Q: What is the target?

A: HigA, the antidote protein of a toxin-antitoxin module from Actinomycetes. The site is largely helical, with aromatic side chains beside acidic ones.

Q: Here is the target: MSNSSTTTENDRIEPIHPGEILMEDFIEGFGITQNKLAVSIGVPPRRINEIVHGKRGITADTAIRLARYFGTSEEFWMNLQSHYELRTERRALMDQVEAITPLERT

And the starting binder, a nanobody: QWQLVESGGGLVQAGGSLRLSCTASGFTVSSSLNGWYRQTAGNEREWVAFIVKKGGTQYADSVKGRFTISRDNAKNTVYLQMNSLKPEDTAVYYCAAATKESGYGWHWGQGTPVTVSS

How are its variants judged?

A: Every structure and effect comes from computational prediction, not measurement. Each variant is compared with the parent, the best design so far. Numbering is sequential along each chain; swapped residues are the binder's, and those they touch are the target's.

Q: Leu33 in CDR1 rests against Asp25 and Phe26, and Tyr59 in CDR2 grazes Asn79. Does Leu33 to Asn with Tyr59 to Ser raise, lower or preserve binding?

A: It sharply lowers predicted binding. No reliable pose emerges; polar Asn may suit Phe26 poorly.

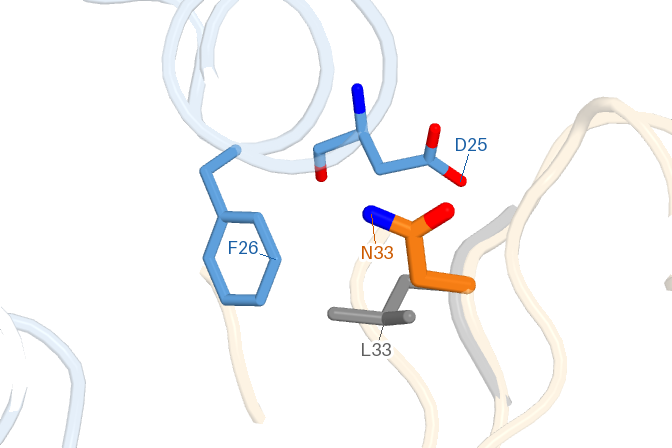
Leu33 to Asn, overlaid on the parent's pose near Asp25 and Phe26, with the old side chain gray, the new orange and target residues blue. In every panel, a dashed line is a polar contact in that particular model; the text follows the consensus of the predictions, so the two can differ.

Q: Gly105 in CDR3 brushes Phe30. Is Gly105 to Phe beneficial alongside Leu33 to His?

A: No, it is predicted to be very detrimental. Placement is uncertain, but His is more polar than Leu, and Phe could crowd the loop.

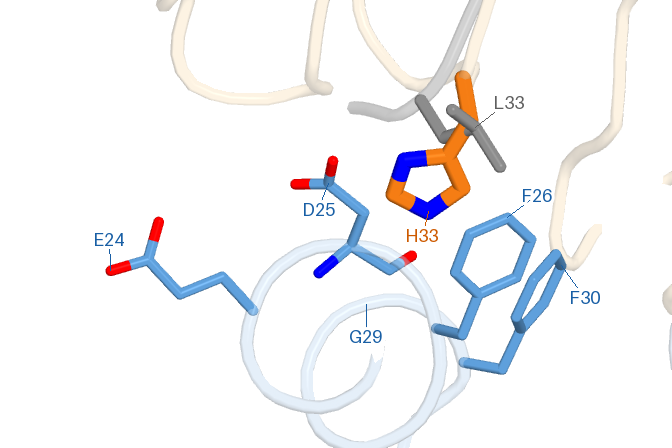
Leu33 to His, near target Asp25 and Phe26.

Q: Gln58 in CDR2 lies against Phe76 and Leu80, and Trp106 in CDR3 against Phe30. Do Gln58 to Leu and Trp106 to Arg make the binder stickier?

A: No, less sticky in the model, with no dependable pose. Putting charge beside Phe30 may be costly.

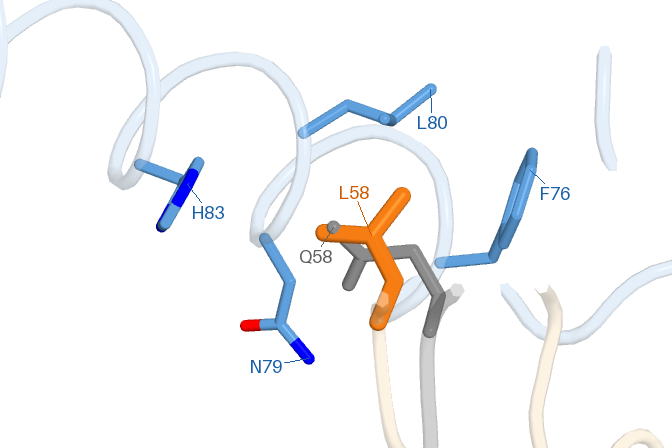
Gln58 to Leu, near target Phe76 and Leu80.

Q: Asn34 in CDR1 and Ser102 in CDR3 make no lasting contact. What do Asn34 to Met and Ser102 to Gly do to complex formation?

A: It is predicted to be strongly favoured, and this becomes the parent. Neither new residue holds the target, so contacts don't explain it; the binder's own packing or loop shape might.

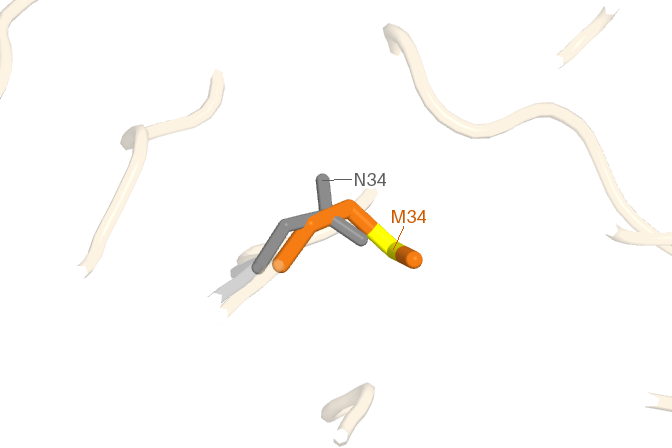
Asn34 to Met, with no target residue nearby.

Q: In CDR3, Ala98 sits against Phe30 and Thr99 skims Gly29. How does binding respond to Ala98 to Tyr with Thr99 to Ala?

A: It is expected to fall steeply. The pose is unresolved; Tyr may be too large here.

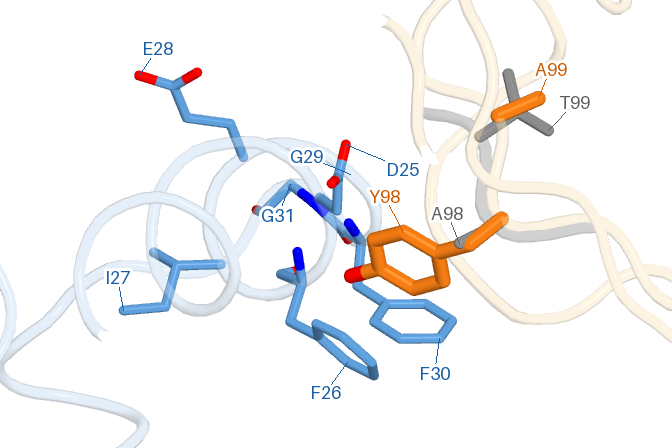
Ala98 to Tyr and Thr99 to Ala, overlaid on the parent's pose near target Gly29 and Phe30.

Q: Lys53 in CDR2 hydrogen-bonds to Glu24's backbone and, through its own backbone, to Asp25. Is Lys53 to Arg with Leu33 to Phe beneficial?

A: No, the prediction is strongly detrimental. Phe33 adds Phe76 to Leu's contacts, while Arg53 touches Glu24 without the hydrogen bond. The pose shifts and binder Phe50 leaves target Thr72, perhaps because the larger ring displaces the binder.

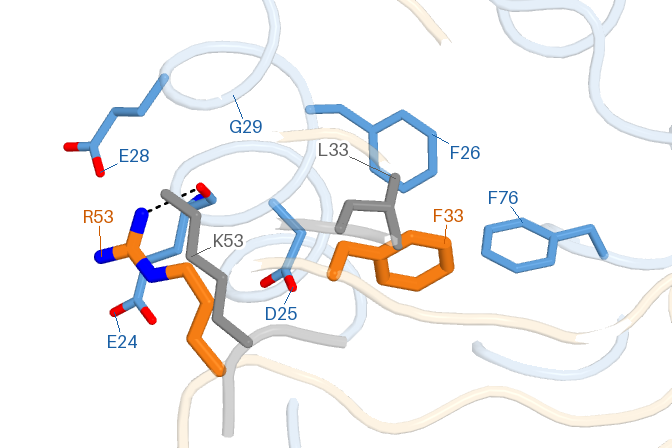
Lys53 to Arg and Leu33 to Phe, near target Glu24, Asp25 and Phe26.

Q: In this parent, Trp106 meets Phe30 and hydrogen-bonds to Phe70's backbone. Is the binder stickier with Trp106 to Leu and Lys53 to Arg?

A: No, it is predicted to be less sticky. Arg53 keeps both hydrogen bonds and adds a salt bridge to Glu28. Leu106 still meets Phe30 but loses the Phe70 bond, the likelier cost.

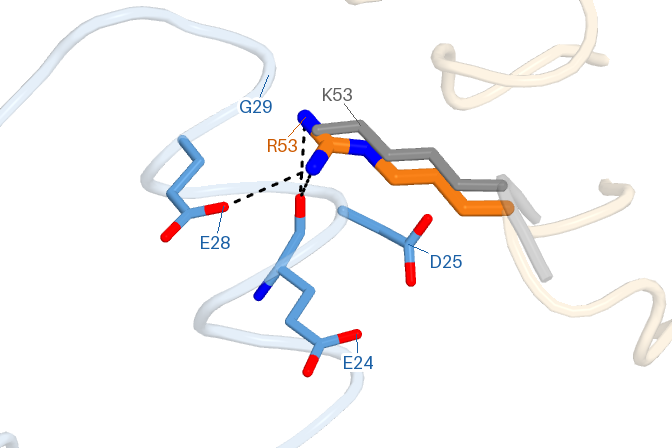
Lys53 to Arg, near target Glu24, Asp25 and Glu28.

Q: Ser32 in CDR1 and Tyr104 in CDR3 lack stable contacts here. What is the forecast for Ser32 to Asn with Tyr104 to Gly?

A: Complex formation is predicted to be favoured, and both carry forward. Asn32 stays free, Gly104 grazes Phe30, and binder Lys100 now settles against that ring, possibly because the loop has more freedom.

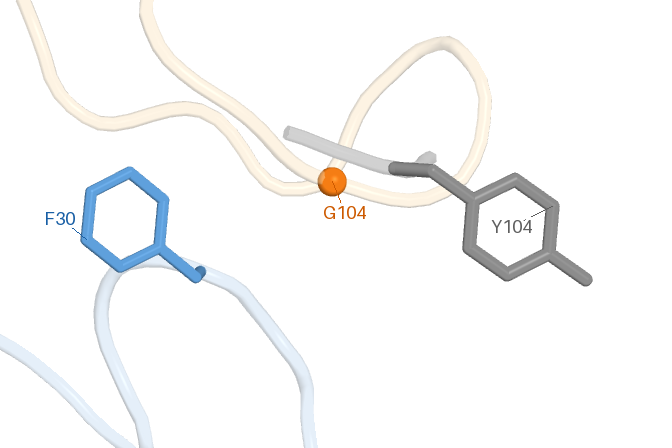
Tyr104 to Gly, near target Phe30.

Q: In CDR2, Lys54 forms salt bridges with Glu20 and Glu24, while Gly56 has no regular partner. Do Lys54 to Asn and Gly56 to Lys raise or lower binding?

A: They lower predicted binding. Asn54 only brushes Ile16; Lys56 leans on it, close to target Arg87. Lost bridges and charge repulsion could both contribute.

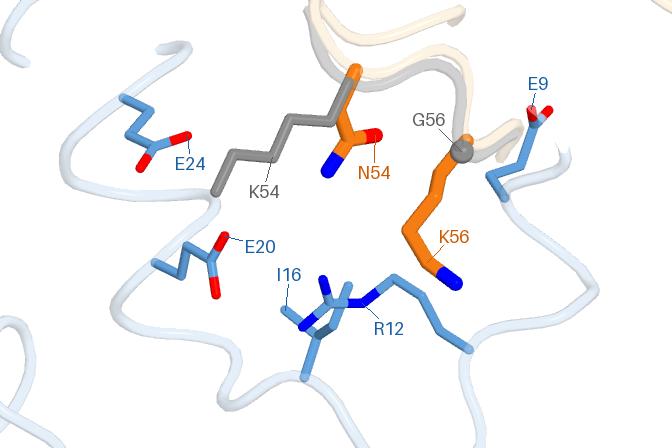
Lys54 to Asn and Gly56 to Lys, near target Ile16, Glu20 and Glu24.

Q: Gly55 in CDR2 lacks a lasting contact, and Lys100 in CDR3 lies along Phe30 and Gly31. Does Gly55 to His with Lys100 to Asn help?

A: No, it is modelled as detrimental. His55 reaches Ile16 and Ile21 and hydrogen-bonds to Glu20, while Asn100 only skims the target. The pose shifts, parting binder Val52 from Ile21 and binder Lys54 from Glu20, losses that may outweigh the gains.

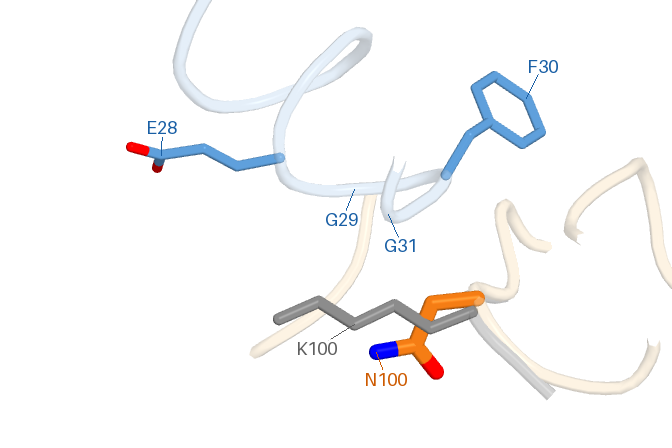
Lys100 to Asn, near target Phe30 and Gly31.

Q: Val52 in CDR2 contacts Ile21 and Asp25. Do Val52 to Ile and Gly55 to Asp add stickiness?

A: No, the model finds it about equally sticky, so the parent stays. Ile52 keeps both contacts, as seems natural for a similar side chain, and Asp55 finds no partner.

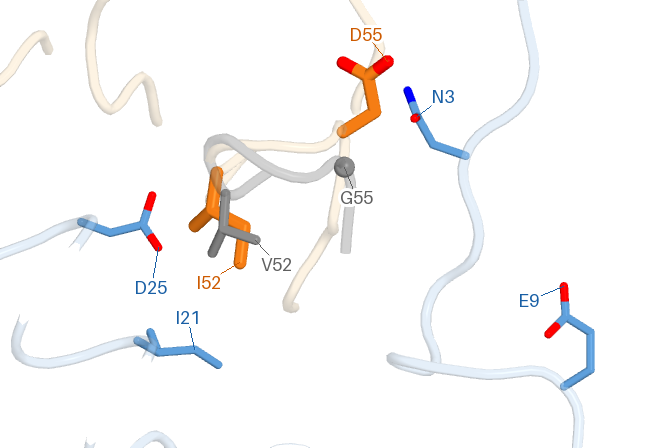
Val52 to Ile and Gly55 to Asp, near target Ile21 and Asp25.

Q: What happens to the complex with Lys54 to Tyr, by the two glutamates, and Trp106 to Glu, by Phe30?

A: Its formation is predicted to be heavily disfavoured. No pose is trustworthy, but removing both a complementary charge and a broad ring plausibly explains it.

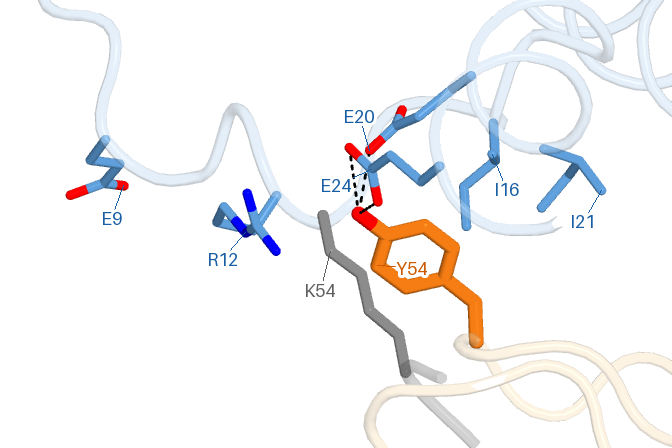
Lys54 to Tyr, near target Glu20 and Glu24.

Q: Phe50 in CDR2 nestles against Phe26, Thr72 and Phe76. Do Phe50 to Ser and Gly56 to Ser raise, lower or preserve binding?

A: They lower it in the prediction. Ser50 only grazes Phe76 and Ser56 holds nothing. The pose shifts, breaking binder Asp61's hydrogen bond to Asn79. Ser50 is probably too small for this aromatic patch.

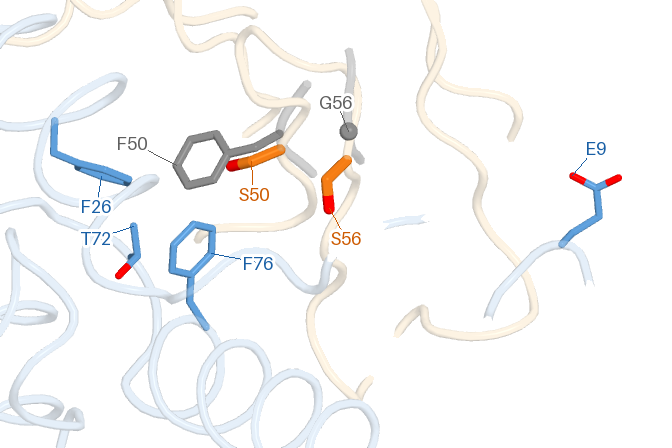
Phe50 to Ser and Gly56 to Ser, with target Phe26, Thr72 and Phe76.

Q: Back beside Gly29 and Phe30, is Ala98 to Phe with Thr99 to Val beneficial?

A: No, it is computed to be highly detrimental. Phe98 touches Phe26, Phe30 and Thr72, but in a different pose, and Val99 loses contact. The ring may not fit the original arrangement.

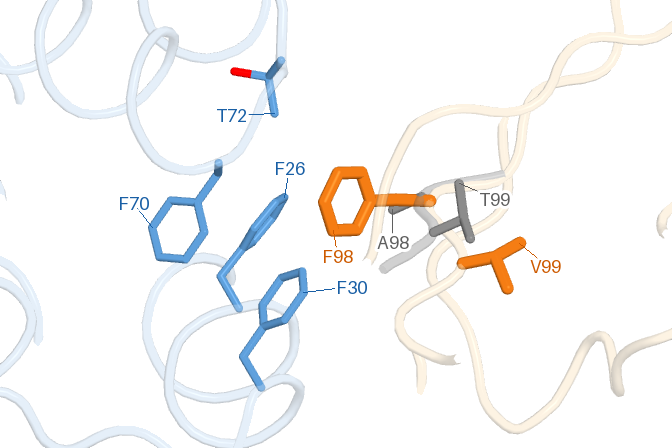
Ala98 to Phe and Thr99 to Val, with the parent overlaid on the new pose near target Phe26 and Phe30.

Q: Do Leu33 to Lys, at Asp25 and Phe26, and Gly105 to Leu, at Phe30, make it stickier?

A: No, far less sticky by prediction, with no settled pose. Despite the nearby acid, position 33 may need a nonpolar side chain.

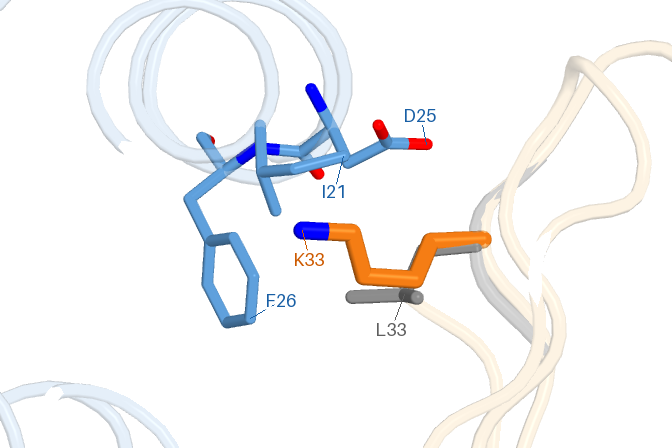
Leu33 to Lys, overlaid on the parent's pose near target Asp25 and Phe26.

Q: What about Leu33 to Arg, paired with Gly55 to Val, where the parent has no steady partner?

A: Complex formation is predicted to be strongly disfavoured. Placement is again uncertain; losing Leu's fit against Phe26 is a plausible cause.

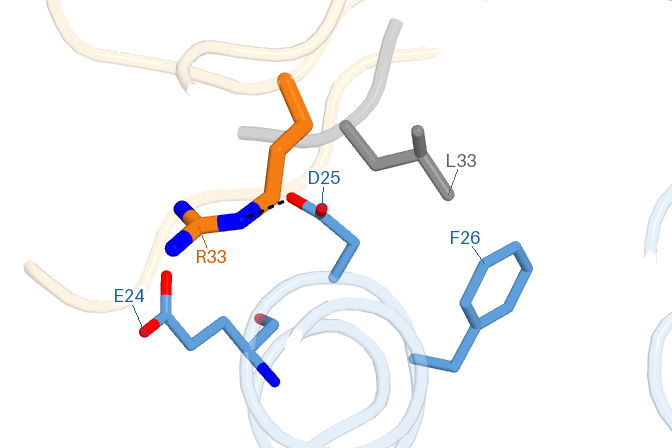
Leu33 to Arg, near target Glu24, Asp25 and Phe26.

Q: Ala98 and Trp106 share Phe30. Which way does binding go with Ala98 to Phe and Trp106 to Arg?

A: Far down, in the model. The pose shifts, Phe98 meets Phe26 and Phe30, and Arg106 trades Trp's contacts for Gly71, hydrogen-bonding to its backbone. Crowding and the lost indole may both matter.

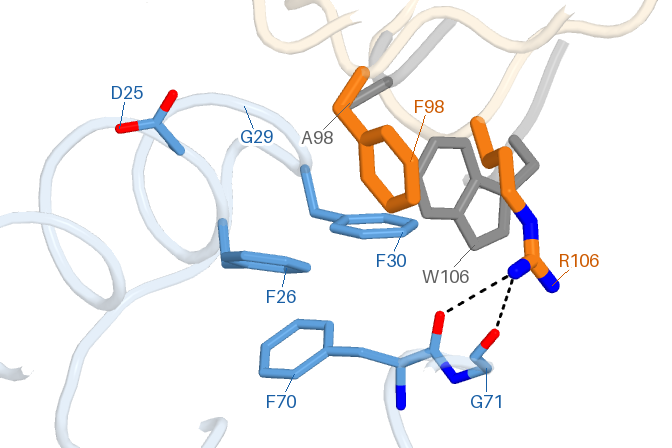
Ala98 to Phe and Trp106 to Arg, near target Phe26, Phe30 and Gly71.

Q: Is Phe50 to Ile, at the aromatic patch, helpful with Val52 to Gln, at Ile21 and Asp25?

A: No, it is expected to be detrimental. Ile50 keeps only Phe76, Gln52 hydrogen-bonds to Asp25 but leaves Ile21, and binder Lys54 loses Glu20. New framework contacts, including binder Glu44's salt bridge to Arg68, apparently cannot compensate.

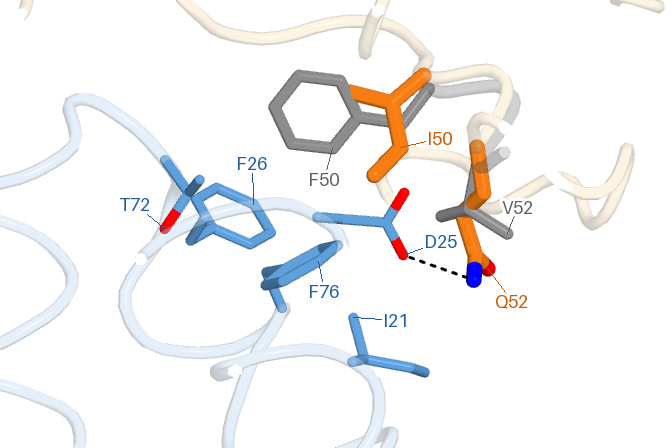
Phe50 to Ile and Val52 to Gln, near target Ile21, Asp25 and Phe76.

Q: Gln58 rests on Phe76 and Leu80, and Gly104 grazes Phe30. Do Gln58 to Tyr and Gly104 to Ile make the binder stickier?

A: Yes, it is predicted to be stickier, and both are kept. Tyr58 adds Asn3 to Gln's contacts, and Ile104 reaches Ile32. Binder Tyr37 presses against Gly71, though binder Lys100 leaves Phe30. Broader packing from either swap could explain the gain.

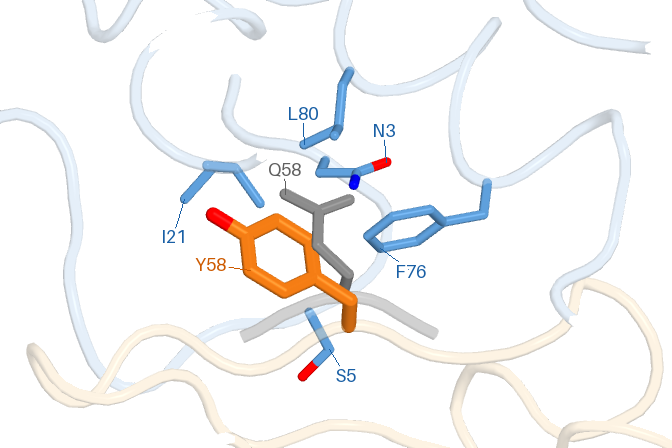
Gln58 to Tyr, near target Asn3, Phe76 and Leu80.

Q: Which design is best overall?

A: That variant: QWQLVESGGGLVQAGGSLRLSCTASGFTVSSNLMGWYRQTAGNEREWVAFIVKKGGTYYADSVKGRFTISRDNAKNTVYLQMNSLKPEDTAVYYCAAATKEGGIGWHWGQGTPVTVSS

It carries Asn32, Met34, Tyr58, Gly102 and Ile104, and ranks far above the start, with a confidently predicted interface.

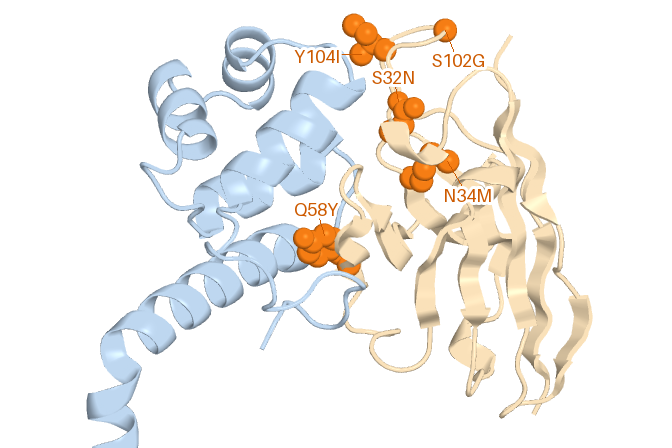
The final complex, target pale blue and binder pale orange, with side chains that differ from the start as orange spheres.

Q: What does this target want from a binder?

A: The predictions favour well-fitted cover for its aromatic residues: binder Leu33 on Phe26, Phe50 between Phe26 and Phe76, Trp47 and Tyr58 on Phe76, and small Ala98 with broad Trp106 on Phe30. Binder position 52 suits Val or Ile, Lys53 supplies hydrogen bonds, and Lys54 complements target Glu20 and Glu24. They also favour keeping binder Ile104 and, without direct contact, the Met34 and Gly102 pair.

Because swaps come in pairs, individual roles remain inferences. Still, the predictions argue against polar, charged or aromatic residues at binder position 33, rings at 98, smaller side chains at 50, and losing Lys54 or Trp106. Extra contacts appear to be a poor trade when they dislodge the pose.